The target was an Imm53 family immunity protein from Actinoplanes.

Target sequence: MVLPDRVADDYFDYLANWYAAQCDDDWEHEFGIRLQTLDNPGWNLQIDLVGTELEGQVLGMTRRDLEGGGWIVVAADGALFEVSCDPMSLRLAIHEFKQLVESD

Starting minibinder sequence: QSREEIERRLERLAETNPIAYRFFLAHMRAALAQNPGLSEGELLAMSREFLDYAEEHPEHFNNSREAEEARRAQ

The two are predicted to dock like this:
């Protein structure tokens, strides 16, 4: 069942819908999304841009200190969108990707 | 710090912290796109500033498995 826009604004659903939209029986065999942890601790999110409408998008690294001692760093080199963040900021990391998609 | 020293530090970063190195490359690409007229001296200063940051905050980038994979690719 598809709910109205509120479900589409959920960041995990947003990411899933974006990923599904890229899949054409070719792209997803070489490219995709990778999420891993950092040693100290945190998250690292990588999203391939090659072959998508975002290919070529470049963002210089930005870093932000967040309330509660959180942190996030974001960059894109045209082929890869990448975010690292503290353990509690994964939703913000996905939000940063959403902002890149919607600013295109 | 000389150009040669900065280049050696970048080579070590690529080997020991490939996540940080990817952020560095994206950062420098964006800087050149925004200001194509940056001099070599300005690019070296930016590189040194990034290296200092990455060395002061390795926790933002460290992943031991990626570091091991990068060393094997050498």
């Amino acid at each position: 069942m598809v709910l109205p826009d509120r479900v589409a604004d959920d960041y995990f659903d947003y990411l899933a819908n974006w990923y599904a939209a890229q899949c054409d029986d070719d792209w997803e065999h070489e490219f995709g999304i990778r999420l891993q942890t950092l040693d100290n601790p945190g998250w690292n999110l990588q999203i391939d841009l090659v072959g998508t409408e975002l290919e070529g998008q470049v963002l210089g690294m930005t870093r932000r200190d967040l309330e509660g001692g959180g942190w996030i760093v974001v960059a894109a080199d045209g082929a890869l969108f990448e975010v690292s963040c503290d353990p509690m900021s994964l939703r913000l990391a996905i939000h940063e990707f959403k902002q890149l998609v919607e600013s295109d | 710090q000389s150009r040669e020293e900065i280049e050696r530090r970048l080579e070590r970063l690529a080997e020991t912290n490939p996540i940080a190195y990817r952020f560095f490359l994206a950062h420098m690409r964006a800087a050149l796109a925004q200001n194509p007229g940056l001099s070599e001296g300005e690019l070296l200063a930016m590189s040194r500033e990034f290296l200092d940051y990455a060395e002061e905050h390795p926790e933002h980038f460290n992943n031991s498995r990626e570091a091991e994979e990068a060393r094997r690719a050498q």

All judgements of binding here rested on computed assessments of predicted structures, with nothing measured.

The first design carried p.Tyr53Gln, replacing a tyrosine in the binder's third helix that lay against target Met61 and Arg63. It scored below the starting sequence, which remained the baseline. Glutamine found no lasting partner, and the binder's loop lost its backbone hydrogen bonds to target Ser84 and Asp39. The broad aromatic ring probably covered the methionine and arginine in a way that a flexible amide could not.

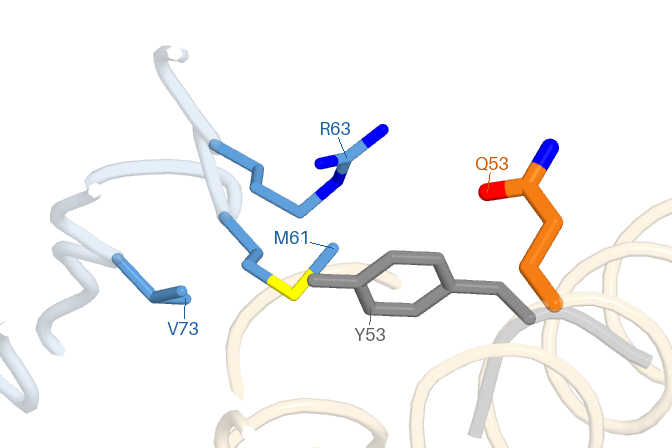
The p.Tyr53Gln edit, with the old side chain in gray, the new one in orange, and target Met61, Arg63 and Val73 in blue. These views use one predicted model apiece and draw its polar contacts as dashes; the text follows the consensus of the predictions, so the two can differ.

In the binder's second helix, p.Ala26Leu enlarged a residue that touched target Ala76 and Asp77. Predicted affinity was higher, and this design became the baseline. Leucine met target Ala75, Asp77 and Leu80, while binder Arg22 settled against target Leu80 and Glu82, and binder Phe23 reached target Ser84. The added hydrophobic contact seemingly outweighed the losses, which included a hydrogen bond from binder Arg29 to the target Asp77 backbone.

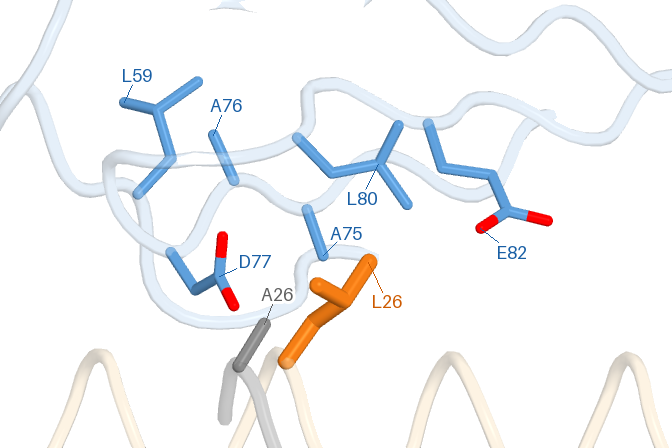
The p.Ala26Leu edit among target Leu59, Ala75, Ala76, Asp77, Leu80 and Glu82.

The paired edits p.Phe23Trp/p.Phe61Glu changed two aromatic residues. Binder Phe23, in the second helix, rested on target Met61 and the strand residues Val73 to Ala75 and Glu82 to Ser84; binder Phe61, in the loop, only grazed target Leu38 and Val73. By the model, this design was far less likely to bind than the baseline, and it could not be placed reliably. Tryptophan may have been too bulky, or glutamate poorly suited to nonpolar neighbours, but the effects were inseparable.

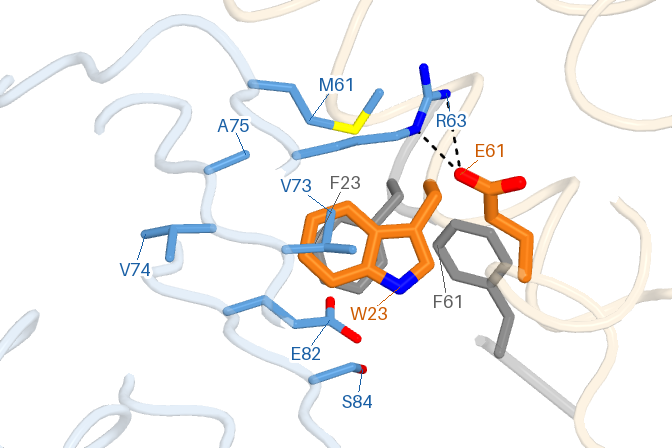
The p.Phe23Trp/p.Phe61Glu edits with target Met61, Arg63, Val73, Val74, Ala75, Glu82 and Ser84.

Next, p.Leu26Arg/p.Phe61Val replaced the leucine lying on target Ala75, Asp77 and Leu80, together with the loop phenylalanine near target Leu38 and Val73. The design scored far below the baseline. No dependable bound arrangement emerged. Placing a charge on a partly hydrophobic patch could have been costly despite the nearby aspartate, although the valine might also have contributed.

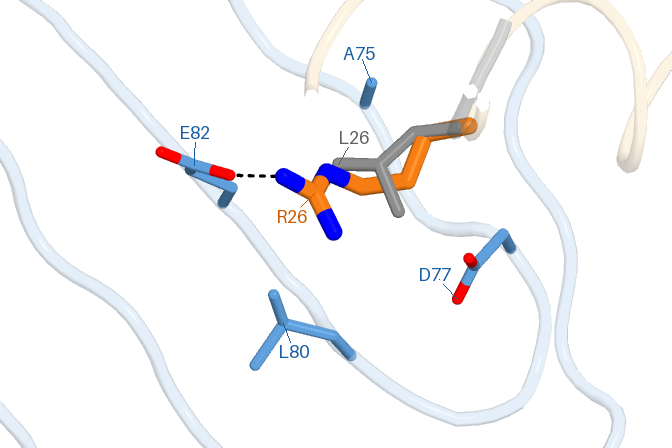
The p.Leu26Arg edit beside target Ala75, Asp77, Leu80 and Glu82.

With p.Arg3Glu/p.Glu59Asp, the binder reversed a charge in its first helix, which had no stable target contact at that position, and shortened an acidic loop residue touching target Asn40. This design scored above the baseline, and both edits were carried forward. Binder Glu3 still had no steady partner and Asp59 still touched target Asn40, so the contacts did not explain the gain.

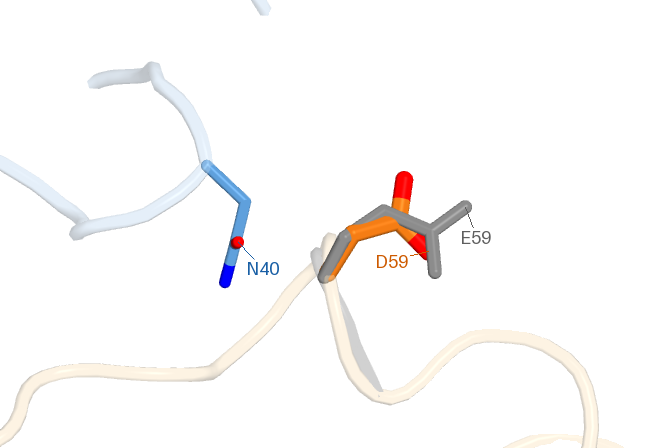
The p.Glu59Asp edit next to target Asn40.

The design p.Leu26Ala/p.Asn62Tyr removed the leucine from target Ala75, Asp77 and Leu80 and changed a loop asparagine whose backbone bonded to that of target Asp39. Its predicted affinity was lower, and the baseline stood. Tyrosine kept the hydrogen bond and leaned on the aspartate, but alanine reached only target Asp77, and binder Arg22 and Phe23 lost the packing that had arrived with leucine. Undoing that earlier gain was the likeliest cause.

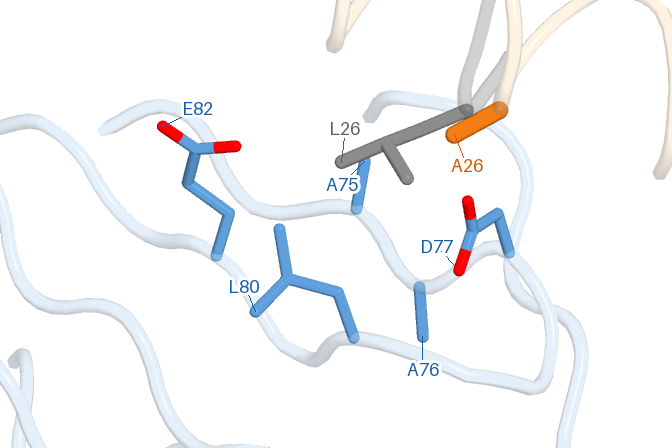
The p.Leu26Ala edit with target Ala75, Ala76, Asp77, Leu80 and Glu82.

The single edit p.Ser47Thr added a methyl group to a third-helix residue with no persistent target contact. The design scored about level with the baseline and was not retained. Threonine likewise made no steady contact, consistent with a position that contributed little to the interface.

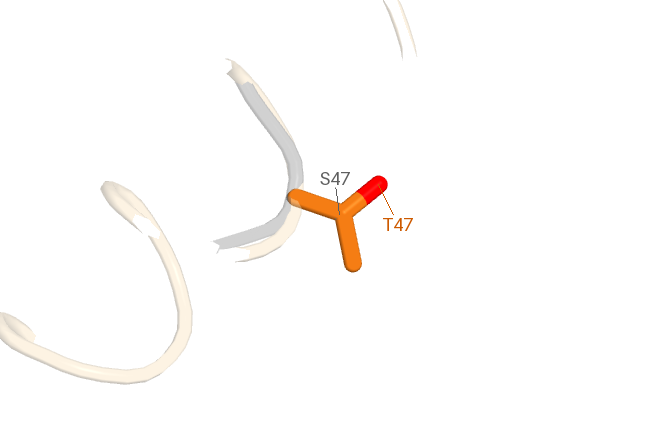
The p.Ser47Thr edit, with no target residue near enough to be drawn.

In the second helix, p.Ala30Leu enlarged an alanine that lightly brushed target Val58, Leu59, Gly60 and Ala76. Predicted affinity was far lower than for the baseline, and the model gave no trustworthy placement of the binder. The alanine probably faced a gap too narrow for leucine, where added bulk would have pushed the helix off the target.

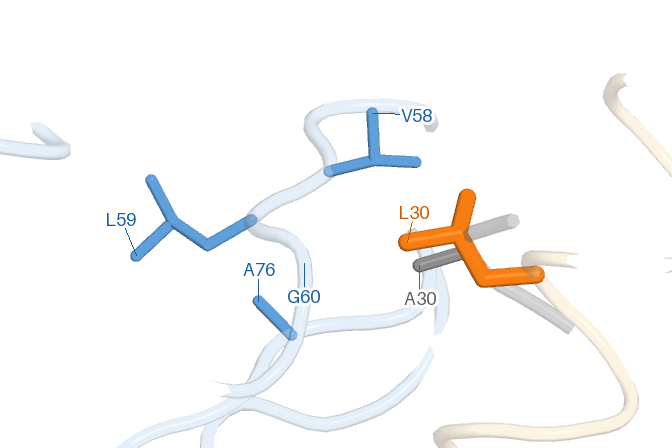
The p.Ala30Leu edit facing target Val58, Leu59, Gly60 and Ala76.

Earlier in the same helix, p.Ile19Met replaced a branched residue in contact with target Asn44. The model rated this design much less likely to bind than the baseline. Methionine kept that contact and extended to target Leu38, but hydrogen bonds from binder His60, Asn62 and Glu66 to target Ser84, Asp39 and Gln36, respectively, disappeared. The longer side chain may have displaced the binder's loop and the helix following it.

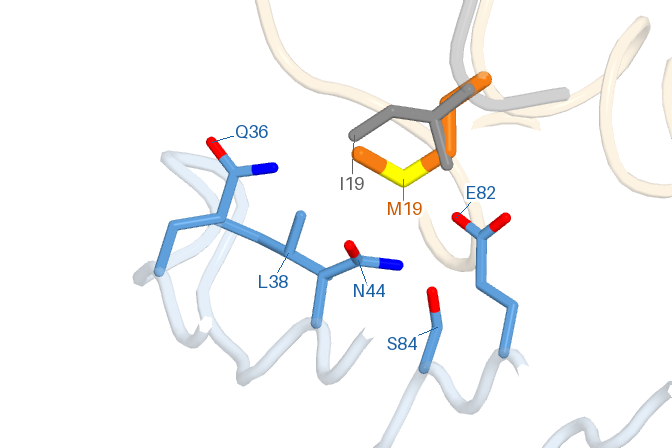
The p.Ile19Met edit amid target Gln36, Leu38, Asn44, Glu82 and Ser84.

Both edits in p.His60Asp/p.Asn62Ser fell in that loop. Binder His60 lay against target Trp71 and made a backbone hydrogen bond to target Ser84, while binder Asn62 paired with the target Asp39 backbone. The design scored below the baseline. Aspartate formed a salt bridge with target Arg63 and touched Trp71 and Val73, yet both original hydrogen bonds were gone, and serine scarcely reached the target. The new charge pair apparently did not compensate, though neither edit could be blamed alone.

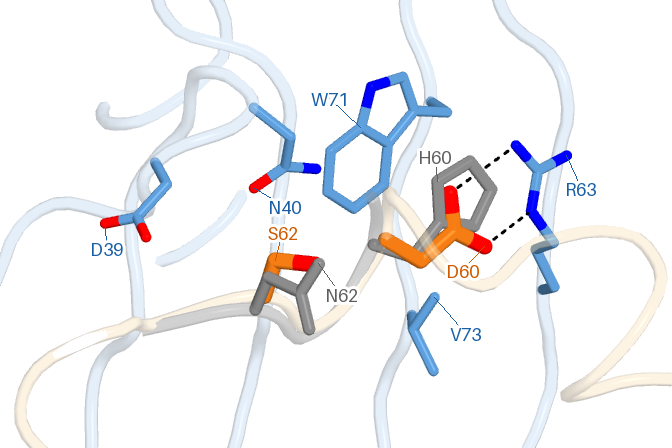
The p.His60Asp/p.Asn62Ser edits with target Asp39, Asn40, Arg63, Trp71 and Val73.

Serine appeared again in p.Asp59Glu/p.Asn62Ser, which altered the loop residues touching target Asn40 and bonding to the target Asp39 backbone. Relative to the baseline, predicted affinity was lower. Both interactions survived, and binder Arg22 gained a hydrogen bond to target Gln46, leaving no evident explanation in the contacts. Either the return to glutamate or the smaller serine could have mattered.

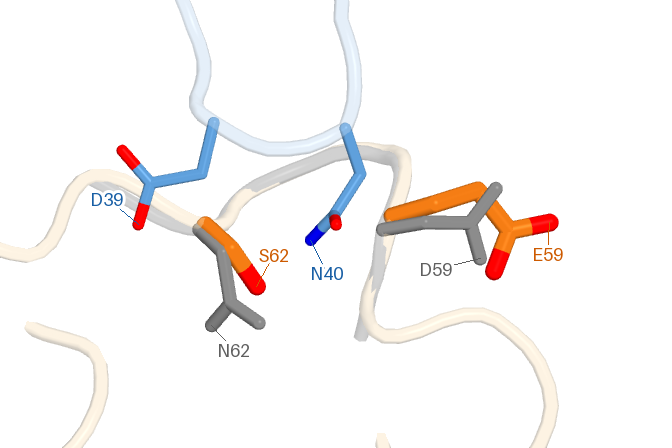
The p.Asp59Glu/p.Asn62Ser edits alongside target Asp39 and Asn40.

In the third helix, p.Phe50Leu exchanged a ring resting on target Met61 for an aliphatic side chain. By the model, the design was about as likely to bind as the baseline, which was kept. Leucine preserved the methionine contact, suggesting that hydrophobic character mattered more here than aromaticity.

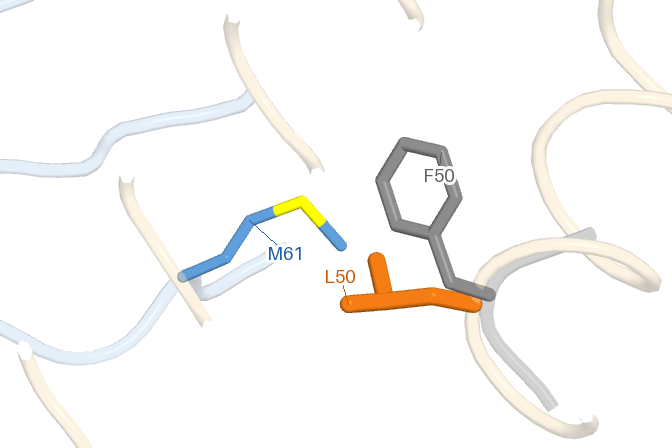
The p.Phe50Leu edit beside target Met61.

Aliphatic residues also replaced rings in p.Phe23Ile/p.Phe61Leu, where binder Phe23 had spanned target Met61 and the adjacent strands, and binder Phe61 had skimmed target Leu38 and Val73. This design scored far below the baseline. Isoleucine retained only target Met61 and Glu82, whereas leucine gained contact with target Trp71 and Val73; the loop's hydrogen bond to target Ser84 was also lost. Reduced coverage of the strands at position 23 was a plausible cause, although that edit was never tested alone.

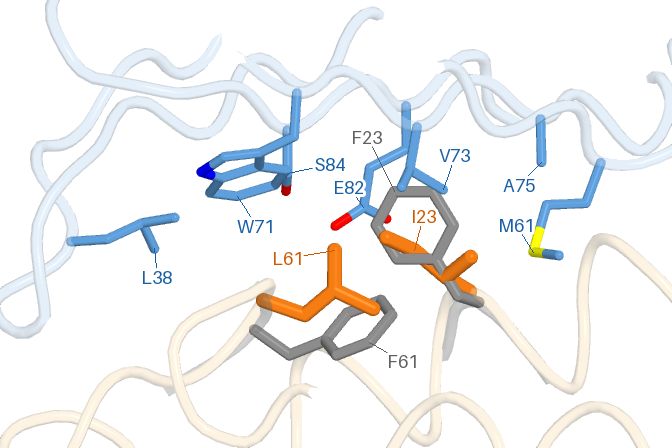
The p.Phe23Ile/p.Phe61Leu edits with target Leu38, Met61, Trp71, Val73, Ala75, Glu82 and Ser84.

The design p.Ile19Val/p.Asn62Tyr shortened the isoleucine touching target Asn44 and placed a ring on the loop residue bonded to the target Asp39 backbone. It was more likely to bind, by the model, and became the baseline. Valine made only glancing contact with the target, while tyrosine kept the backbone bond and added packing against the aspartate. That packing, or reduced crowding at binder position 19, may have helped. Tyrosine had earlier accompanied p.Leu26Ala in a design that scored below its baseline, so its own contribution remained uncertain.

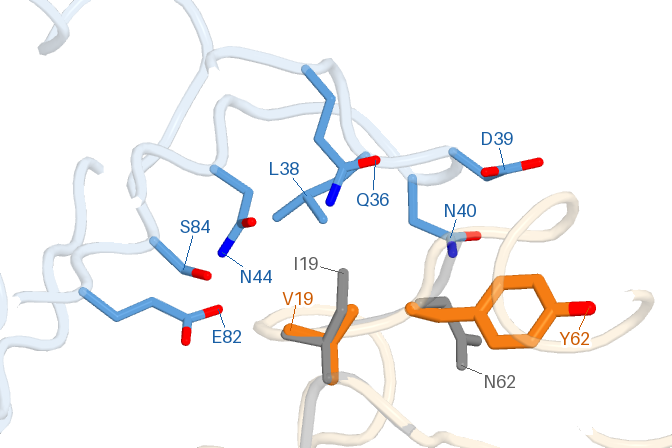
The p.Ile19Val/p.Asn62Tyr edits among target Gln36, Leu38, Asp39, Asn40, Asn44, Glu82 and Ser84.

Two methionines entered the second helix in p.Arg22Met/p.Leu26Met. Binder Arg22 had formed a salt bridge with target Glu82 and lain along target Leu80, and binder Leu26 had covered target Ala75, Asp77 and Leu80. Predicted affinity fell far below that of the baseline. Binder Met22 hardly reached the glutamate, and although Met26 spread onto target Ala76 and Glu82, the loop lost hydrogen bonds to target Ser84, Asp39 and Gln36. Losing the salt bridge may have been responsible, but so might the longer residue at position 26.

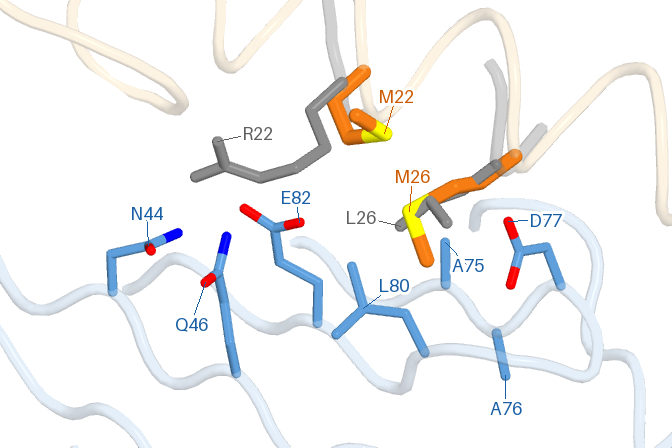
The p.Arg22Met/p.Leu26Met edits with target Asn44, Gln46, Ala75, Ala76, Asp77, Leu80 and Glu82.

In p.Leu26Gln/p.Phe61Glu, polar side chains replaced the leucine on target Ala75, Asp77 and Leu80 and the phenylalanine at the edge of target Leu38 and Val73. The design scored far below the baseline, and its position on the target was left uncertain. Polar groups pay to shed water beside nonpolar surfaces, a cost that could have applied at either site.

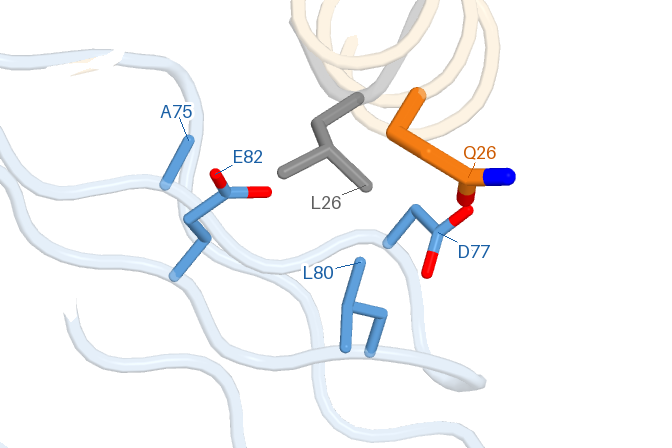
The p.Leu26Gln edit, laid onto the earlier design's pose, with target Ala75, Asp77, Leu80 and Glu82.

The edit p.Tyr62Ser removed the ring from the loop residue that both leaned on target Asp39 and bonded to its backbone. Binding was far less likely than for the baseline, according to the model. Serine instead touched and hydrogen-bonded to target Asn40, and the backbone bonds to target Asp39 and Ser84 were lost. Because this edit stood alone, it suggested that the larger side chain helped to hold the loop in register in this design.

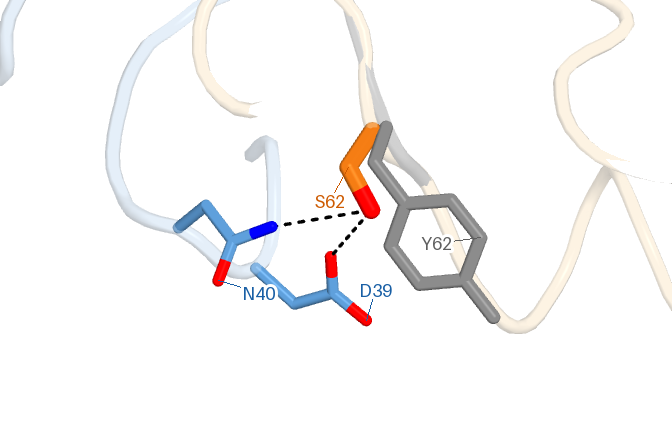
The p.Tyr62Ser edit near target Asp39 and Asn40.

The best design overall carried p.Arg3Glu/p.Ile19Val/p.Ala26Leu/p.Glu59Asp/p.Asn62Tyr. It scored far above the starting sequence, and its interface was predicted with confidence.

Final sequence: QSEEEIERRLERLAETNPVAYRFFLLHMRAALAQNPGLSEGELLAMSREFLDYAEEHPDHFYNSREAEEARRAQ

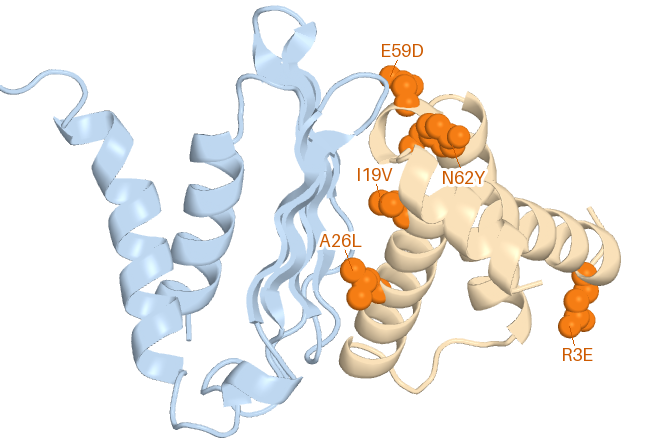
The whole final complex, with the target in pale blue, the binder in pale orange and the side chains that differ from the start as orange spheres.

Taken together, the predictions favored a binder whose second helix laid closely sized hydrophobic residues across the target's strands: phenylalanine at position 23, leucine at 26 against target Ala75 and Leu80, a small alanine at 30, and valine or isoleucine rather than methionine at 19. Beside these, binder Arg22 and Arg29 paired with target Glu82 and Asp77. Target Met61 was surrounded by binder Phe23, His27, Tyr53 and a hydrophobic residue at 50, where phenylalanine and leucine served about equally.

The predictions also favored a binder loop that kept its backbone hydrogen bonds from His60 to target Ser84 and from position 62 to target Asp39, with aspartate at 59 and tyrosine at 62 in the best combination. Binder Asn63, Ser64 and Glu66 extended this polar network across target Gln36, Thr37 and Asp39. The single edits argued against added bulk at binder position 30, a longer chain at 19, glutamine at 53 and serine at 62. The paired edits argued, less conclusively, against replacing binder Arg22, Phe23 or His60, or putting polar residues at 26 and 61. New contacts generally did not raise predicted affinity when the loop's backbone bonds were lost along the way.